Target, phosphoribosylglycinamide formyltransferase: MTAAPVERLRALCLALPEVEERTSHGEPTWFAGSGRRARVFVTLSDHHHDDRLAFWCAAPGGAQERFVAEDPERYFRPPYVGHRGWLGVYLDGPAPDWRRIEGLVAQAHALVGPGG

Starting nanobody: QVQLVESGGGLVQAGGSLRLSCAASGRTSSILTVGWFRQAPGKERESVAAIFWDGGPTHYADSVKGRFTISRDNSKNTVYLQMNSLKPEDTAVYYCAAGRDLGGDEPEFYDYWGQGTQVTVSS

Computed backbone of the complex, before any changes:
Amino acid sequence: MTAAPVERLRALCLALPEVEERTSHGEPTWFAGSGRRARVFVTLSDHHHDDRLAFWCAAPGGAQERFVAEDPERYFRPPYVGHRGWLGVYLDGPAPDWRRIEGLVAQAHALVGPGG
Amino acid sequence: QVQLVESGGGLVQAGGSLRLSCAASGRTSSILTVGWFRQAPGKERESVAAIFWDGGPTHYADSVKGRFTISRDNSKNTVYLQMNSLKPEDTAVYYCAAGRDLGGDEPEFYDYWGQGTQVTVSS
């Protein structure tokens, strides 16, 4: 519930090129690009559908299954977009893996960007 | 291709209620989000409420919280907007819209639109 994990996530997202923060279903959400062509790569899930603090990010094929199998305490299949391969990442557990999270955020950005 | 058809609009006195319906047809398995929007004369189209197609949490504009309820009938391809305690400032054309992808709350992120239904609230 603290603001620190969310602020750190925001900083990682905004450090990437051509990123805008807007809301999606009332949650802070980060888009690659601007205007009508902007694509979501990360959205916060702050107790919105359950009691957890998490974010959802775009992920390449197969990654969701691998991360969840490797560590279900940190990673999950998000609702609504999970069938499209998106990855859920908890922020309210013990010690988020910020090095891994930085990589996931950058990868999500690259996947949805203009070439992506 | 998805078609959306709104119904249920009309004239009602302030304090009254209306229920709008949005029937979806076509390739509805592609829908991720459904929302209601409204546009008063001379104003920009604005978000009123949104829900994921499969259900789940709802989101509302501050101006309608506590008075409007968006819902979905699990057995039908239909989304509803129950509007209670209506005010003259709710007068607008109401649009149902559907999006295929996760996007912002703004109209530009929605892929399919209905024709609109007029709601007029008299004082």

The site on the target included strand residues Arg22, Thr23 and Ser24, followed by the loop residues His25 and Gly26. Phe31, Val40, Thr43 and Trp86 offered largely nonpolar surface, while loops supplied Arg36, His48, His49, Tyr80 and Val81, and a helix supplied Arg84.

The starting binder approached His25 and Tyr80 with its first two binding loops, CDR1 and CDR2. Its CDR3 reached the strands and formed salt bridges to Arg22 and Arg84. Residues are numbered sequentially along each chain, not by an antibody scheme.

All structures and outcomes here were computed, and none was tested experimentally. Each variant carried one replacement and was compared with the reference, the best design up to that point.

## Variant 1: Asp54 to Leu

Replacing Asp54 with Leu in CDR2 made predicted binding much weaker. The aspartate had only grazed the target's Tyr80, and with leucine the binder could not be placed reliably. Leucine often suits an aromatic neighbour, but its branched side chain may have been too bulky here.

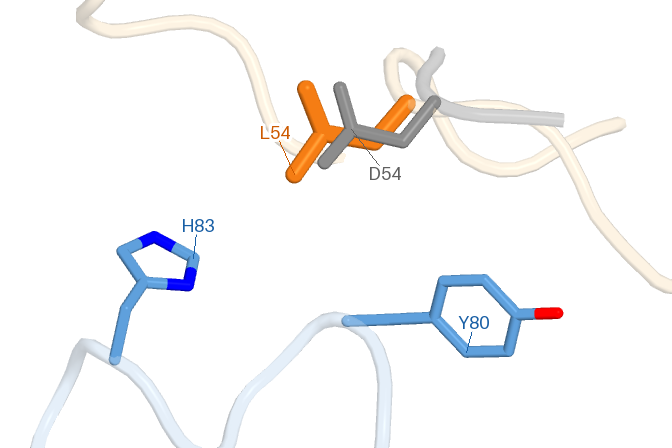
Binder Asp54 to Leu near target Tyr80 and His83, with the old side chain gray, the new one orange and target residues blue. Dashes in these pictures mark polar contacts in a single prediction; the text counts only contacts that most of the models share.

## Variant 2: Gly104 to Asn

Gly104 to Asn, in CDR3, was predicted to be very harmful. Glycine had lain in light contact with target Thr23, Ser24 and Phe31, whereas the variant had no dependable binding geometry. Glycine takes little room and allows unusual backbone angles, and the loop may have needed either property.

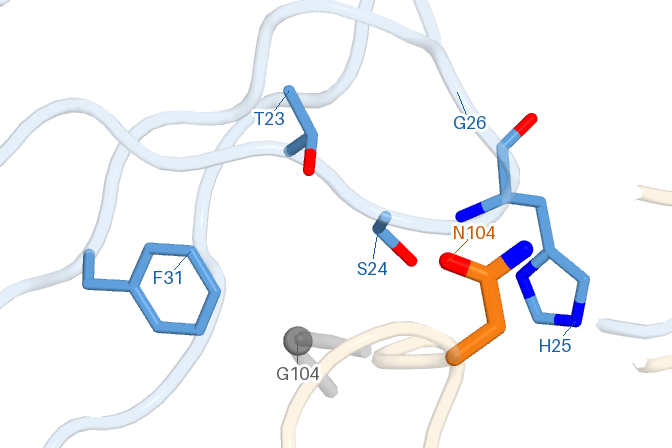
Binder Gly104 to Asn, laid onto the earlier design's pose, beside target Thr23, Ser24, His25, Gly26 and Phe31.

## Variant 3: Thr33 to Asp

Changing Thr33 to Asp in CDR1 was predicted to boost binding. Threonine had rested against the target's His25; aspartate kept that contact and added a hydrogen bond, a natural pairing for a carboxylate and a histidine ring. CDR2 contacts shifted too: Phe52 reached target His49, and the Gly55 backbone hydrogen-bonded to target Tyr80, which Pro57 stopped touching. This variant became the reference.

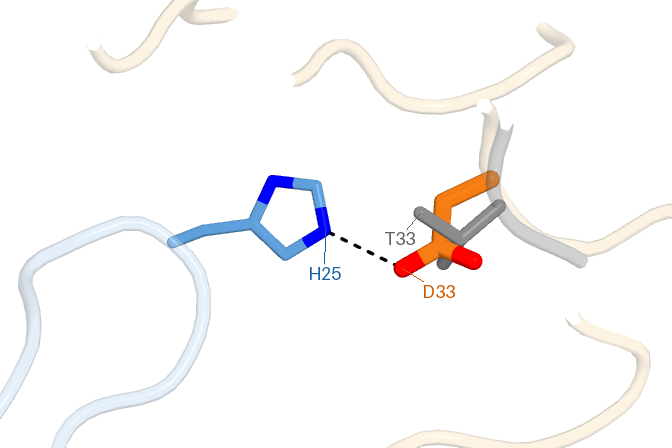
Binder Thr33 to Asp beside target His25.

## Variant 4: Asp54 to Ala

With Asp54 changed to Ala, predicted binding was stronger. A marginal contact with target Tyr80 became steady packing. Taken with the leucine result, obtained before Asp33 was present, this suggested room for a methyl group but not a large hydrophobe. Ala54 joined Asp33 in the reference.

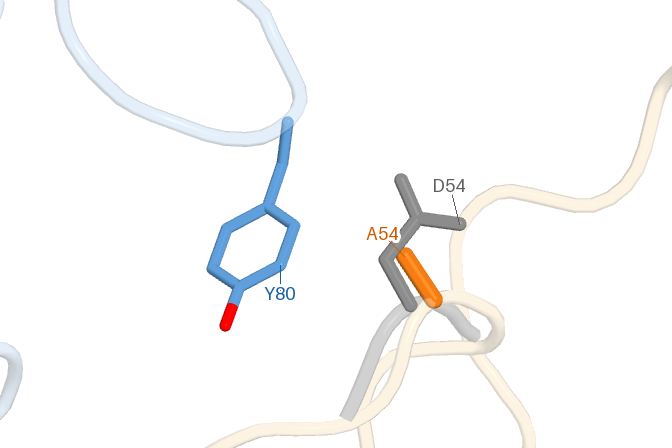
Binder Asp54 to Ala beside target Tyr80.

## Variant 5: Phe52 to Tyr

Phe52 to Tyr, in CDR2, was predicted to diminish binding. Both rings lay against target His25, His49 and Tyr80, although the binder's Glu108 lost its packing against target Arg36. The added hydroxyl gained no hydrogen bond to the target, but the local contacts did not otherwise explain the loss.

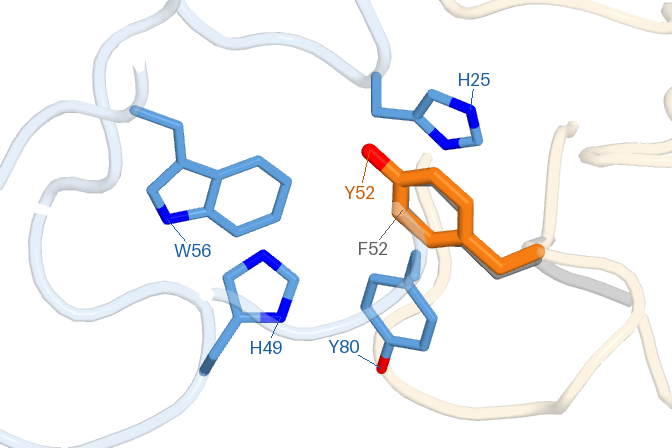
Binder Phe52 to Tyr among target His25, His49, Trp56 and Tyr80.

## Variant 6: Asp105 to Glu

Predicted binding fell sharply when Asp105 in CDR3 became Glu. Aspartate had touched target Ser24 and hydrogen-bonded to Thr23 and the backbone of His25 and Gly26, while its own backbone paired with that of Thr23. Glutamate kept only packing against Thr23, though binder Pro57 regained contact with target Tyr80. The charge was unchanged, so the extra methylene probably pushed the carboxylate out of register.

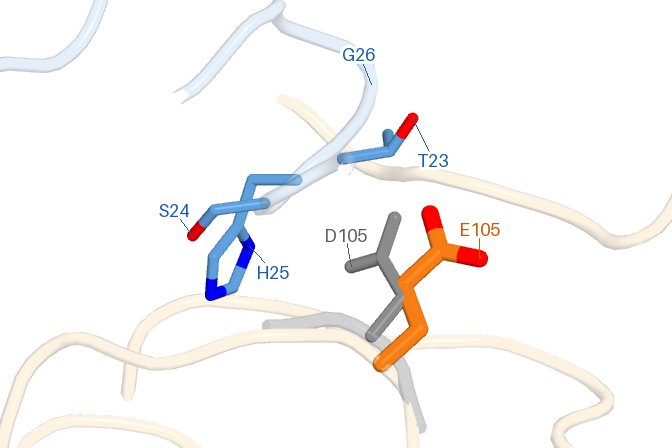
Binder Asp105 to Glu beside target Thr23, Ser24, His25 and Gly26.

## Variant 7: Leu102 to Phe

Replacing Leu102 with Phe in CDR3 was predicted to be very harmful. Leucine had nestled against target Val40, Thr43 and Trp86, but no convincing complex emerged with phenylalanine. Both are hydrophobic, so the larger, flatter ring was the likely difficulty.

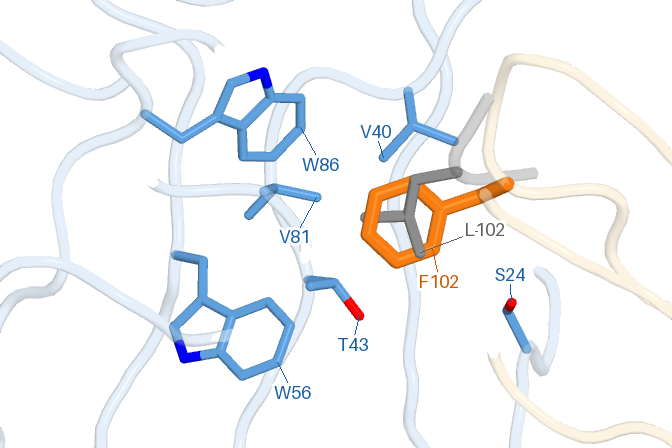
Binder Leu102 to Phe among target Ser24, Val40, Thr43, Trp56, Val81 and Trp86.

## Variant 8: Phe52 to Leu

Phe52 to Leu left predicted binding far weaker. The phenyl ring had contacted target His25, His49 and Tyr80, and without it the binder's placement became uncertain. Leucine probably could not supply the broad, flat face that suits such aromatic neighbours.

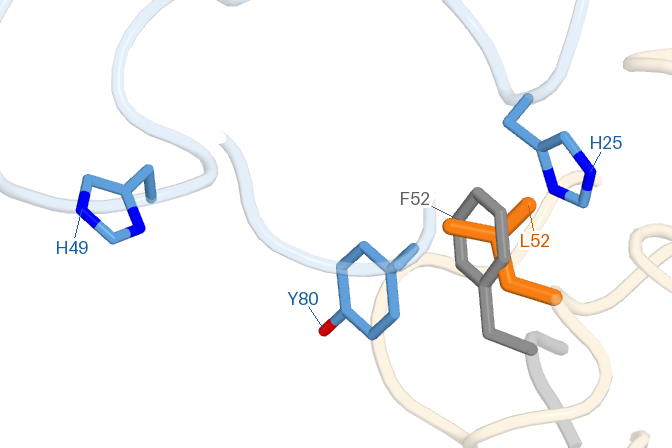
Binder Phe52 to Leu among target His25, His49 and Tyr80.

## Variant 9: Phe109 to Leu

In CDR3, Phe109 to Leu was predicted to diminish binding greatly. Phenylalanine had leaned on target Arg22 and Phe31; the leucine variant yielded no trustworthy arrangement. An aromatic ring can interact favorably with both an arginine's charged group and another ring, which may explain why hydrophobicity alone fell short.

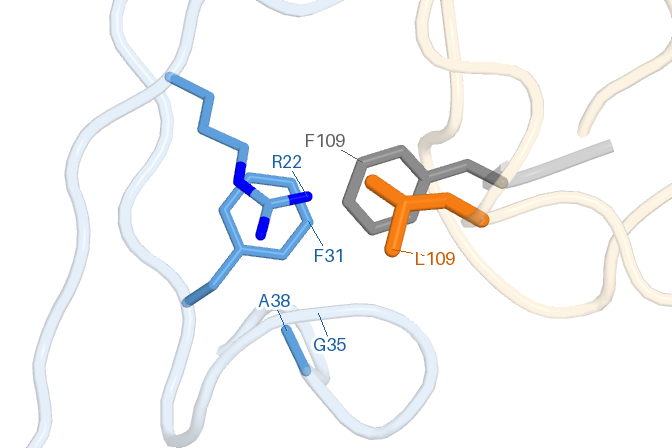
Binder Phe109 to Leu near target Arg22, Phe31, Gly35 and Ala38.

## Variant 10: Pro57 to Ala

Pro57 to Ala, in CDR2, was predicted to be helpful. Proline had sat against target His48 and His49, whereas alanine touched Tyr80 and hydrogen-bonded to it through the backbone. Removing the proline ring frees a backbone NH and relaxes the chain, either of which could have enabled this contact. The reference now carried Asp33, Ala54 and Ala57.

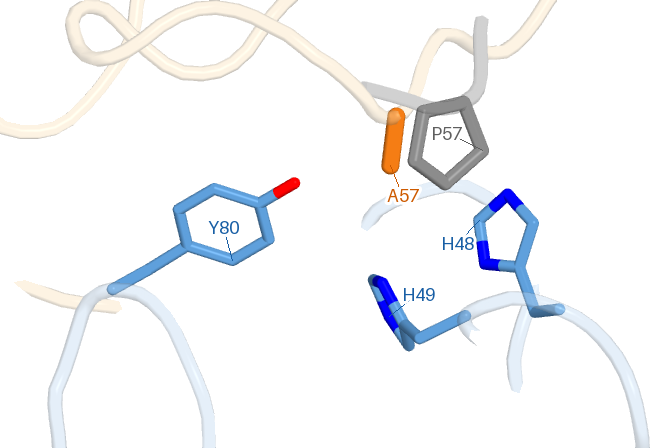
Binder Pro57 to Ala near target His48, His49 and Tyr80.

## Variant 11: Asp33 to Thr

Returning Asp33 to Thr gave weaker predicted binding. In this background both residues touched target His25 and hydrogen-bonded to it, so the contacts did not explain the difference. The charged carboxylate may simply have been a better partner for histidine than a neutral hydroxyl, and Asp33 stayed.

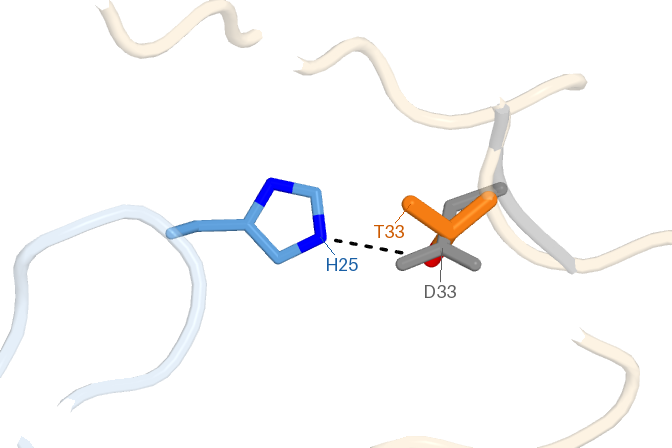
Binder Asp33 to Thr beside target His25.

## Variant 12: Phe52 to Leu

Made again with Ala57 present, Phe52 to Leu was predicted to be very harmful. In this reference the ring met target His25 and Tyr80 but no longer His49. Leucine again left the complex poorly defined, suggesting that the ring mattered even without the His49 contact.

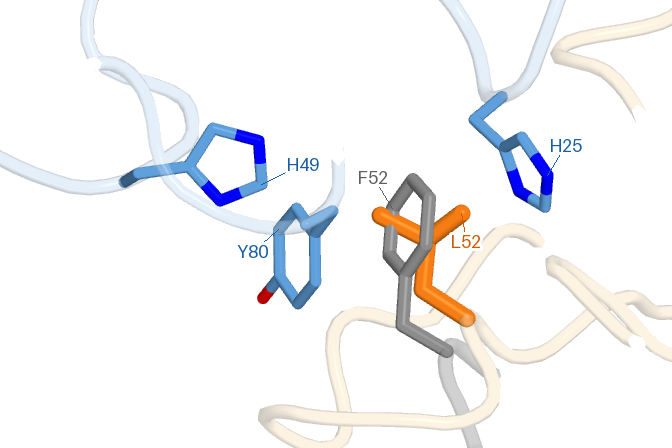
Binder Phe52 to Leu near target His25, His49 and Tyr80.

## Variant 13: Leu102 to Phe

Leu102 to Phe, also repeated with Ala57 present, made predicted binding much weaker. This time its contacts could be read: the ring kept leucine's target partners, Val40, Thr43 and Trp86, and added Trp56 and Val81. Touching more residues did not mean fitting better, and the ring may have crowded a space suited to leucine.

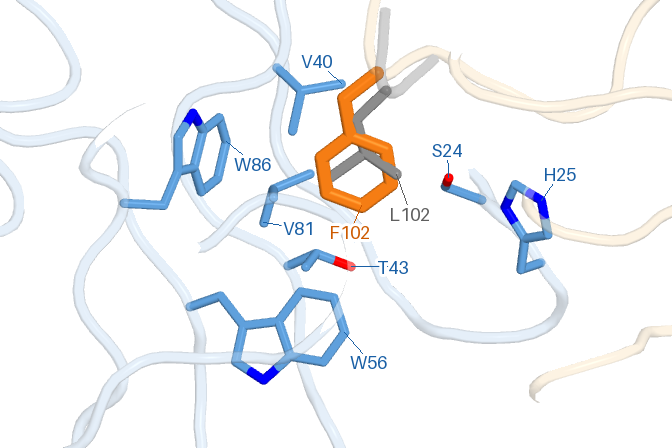
Binder Leu102 to Phe among target Ser24, His25, Val40, Thr43, Trp56, Val81 and Trp86.

## Variant 14: Ala50 to Gly

Ala50 to Gly, in CDR2, was predicted to diminish binding. Alanine had merely brushed target His25, and glycine made no lasting contact. In addition, binder His59 lost touch with target Gly26, and binder Asp105 lost hydrogen bonds to Thr23 and the Gly26 backbone. The methyl group may have helped hold the surrounding interface in shape.

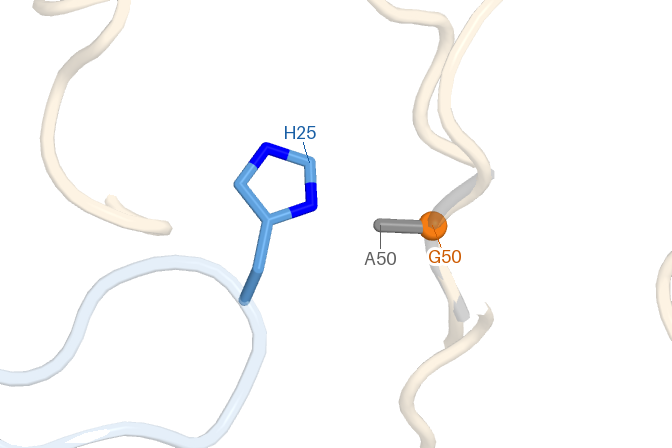
Binder Ala50 to Gly near target His25.

## Variant 15: Asp33 to Tyr

Predicted binding was far weaker with Asp33 changed to Tyr. Tyrosine still touched target His25 but did not hydrogen-bond to it. Binder Asp105 also lost its hydrogen bonds to target Thr23, including the backbone pairing, and to the Gly26 backbone. The bulky ring probably disturbed the fit of this whole target segment.

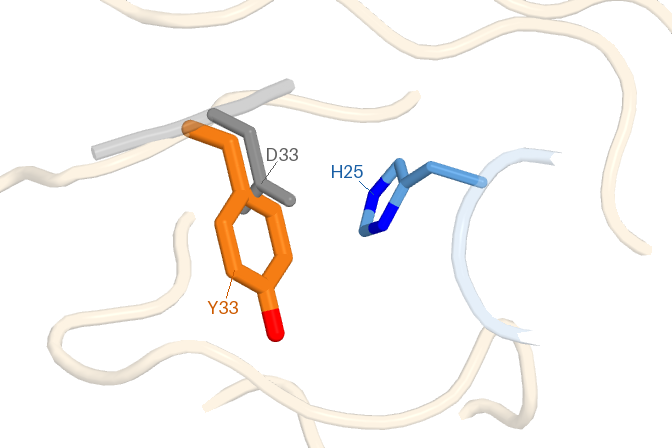
Binder Asp33 to Tyr beside target His25.

## Variant 16: Thr58 to Ala

Thr58 to Ala, in CDR2, was predicted to be harmless, leaving binding about the same. Either residue only skimmed target His48. The neighbouring binder Ala57 exchanged its packing and hydrogen bond with Tyr80 for contact with His48, so the Tyr80 bond may not have been the whole reason for Ala57's benefit. With no clear gain, Thr58 was retained.

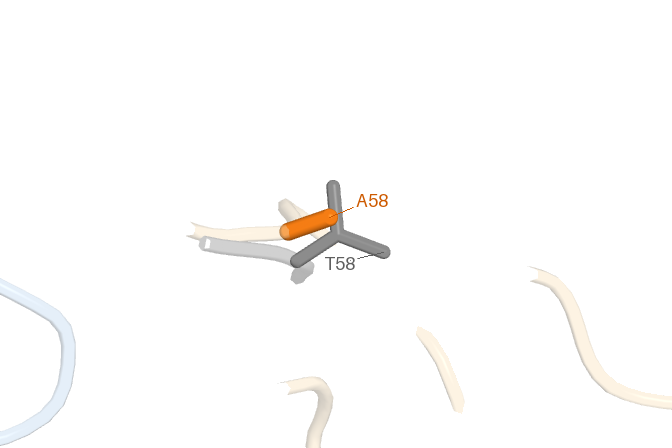
Binder Thr58 to Ala, with no target residue close enough to be drawn.

## Variant 17: Phe109 to Tyr

Changing Phe109 to Tyr was predicted to be harmful. Tyrosine preserved the packing against target Arg22 and Phe31 and added a hydrogen bond to Arg22, so the contacts alone did not account for the result. Stripping water from the hydroxyl may have cost more than the new bond repaid.

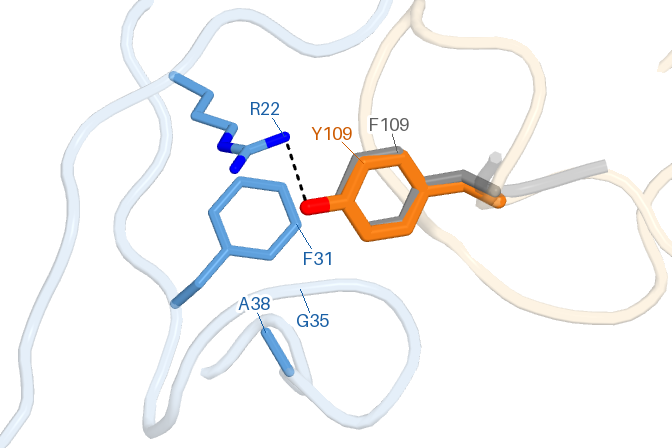
Binder Phe109 to Tyr near target Arg22, Phe31, Gly35 and Ala38.

## Variant 18: Leu32 to Ser

Leu32 to Ser, in CDR1, was predicted to diminish binding severely. Leucine had covered target Tyr80 and Val81, and with serine no reliable binding mode was found. A short polar side chain presumably left that hydrophobic surface without a partner.

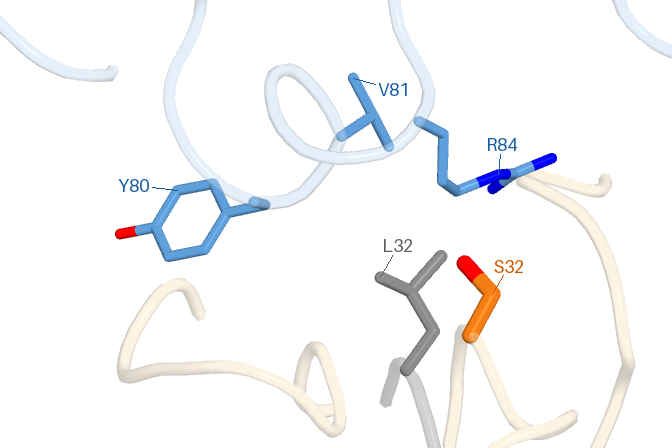
Binder Leu32 to Ser near target Tyr80, Val81 and Arg84.

## What the predictions favored

The best design was variant 10: QVQLVESGGGLVQAGGSLRLSCAASGRTSSILDVGWFRQAPGKERESVAAIFWAGGATHYADSVKGRFTISRDNSKNTVYLQMNSLKPEDTAVYYCAAGRDLGGDEPEFYDYWGQGTQVTVSS

It combined Thr33 to Asp, Asp54 to Ala and Pro57 to Ala. Its interface was modelled with confidence, and its predicted binding was much stronger than that of the starting nanobody.

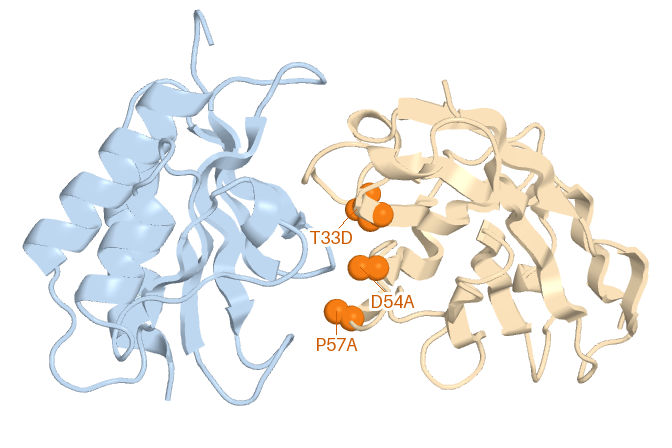
The whole final complex, with the target pale blue, the binder pale orange and side chains that differ from the start as orange spheres.

Around the target's His25 and Tyr80, the predictions favored Asp at binder position 33, Phe at 52 and Leu at 32, with small alanines at 50, 54 and 57. Position 58 tolerated either Thr or Ala.

In CDR3 they favored Leu102 against target Val40, Thr43 and Trp86, Gly104 beside the strand, the short Asp105 along target Thr23 to Gly26, and Phe109 against target Arg22 and Phe31. The final model also had salt bridges from binder Asp101 to target Arg84 and from binder Glu106 and Glu108 to target Arg22, though no variant tested these.

The predictions argued against larger side chains at binder positions 33, 54, 102, 104 and 105, against trimming Leu32 or Ala50, and against either removing the ring or adding a hydroxyl at 52 and 109. At this site they favored side chains of closely matched size and shape, even over alternatives that made additional contacts.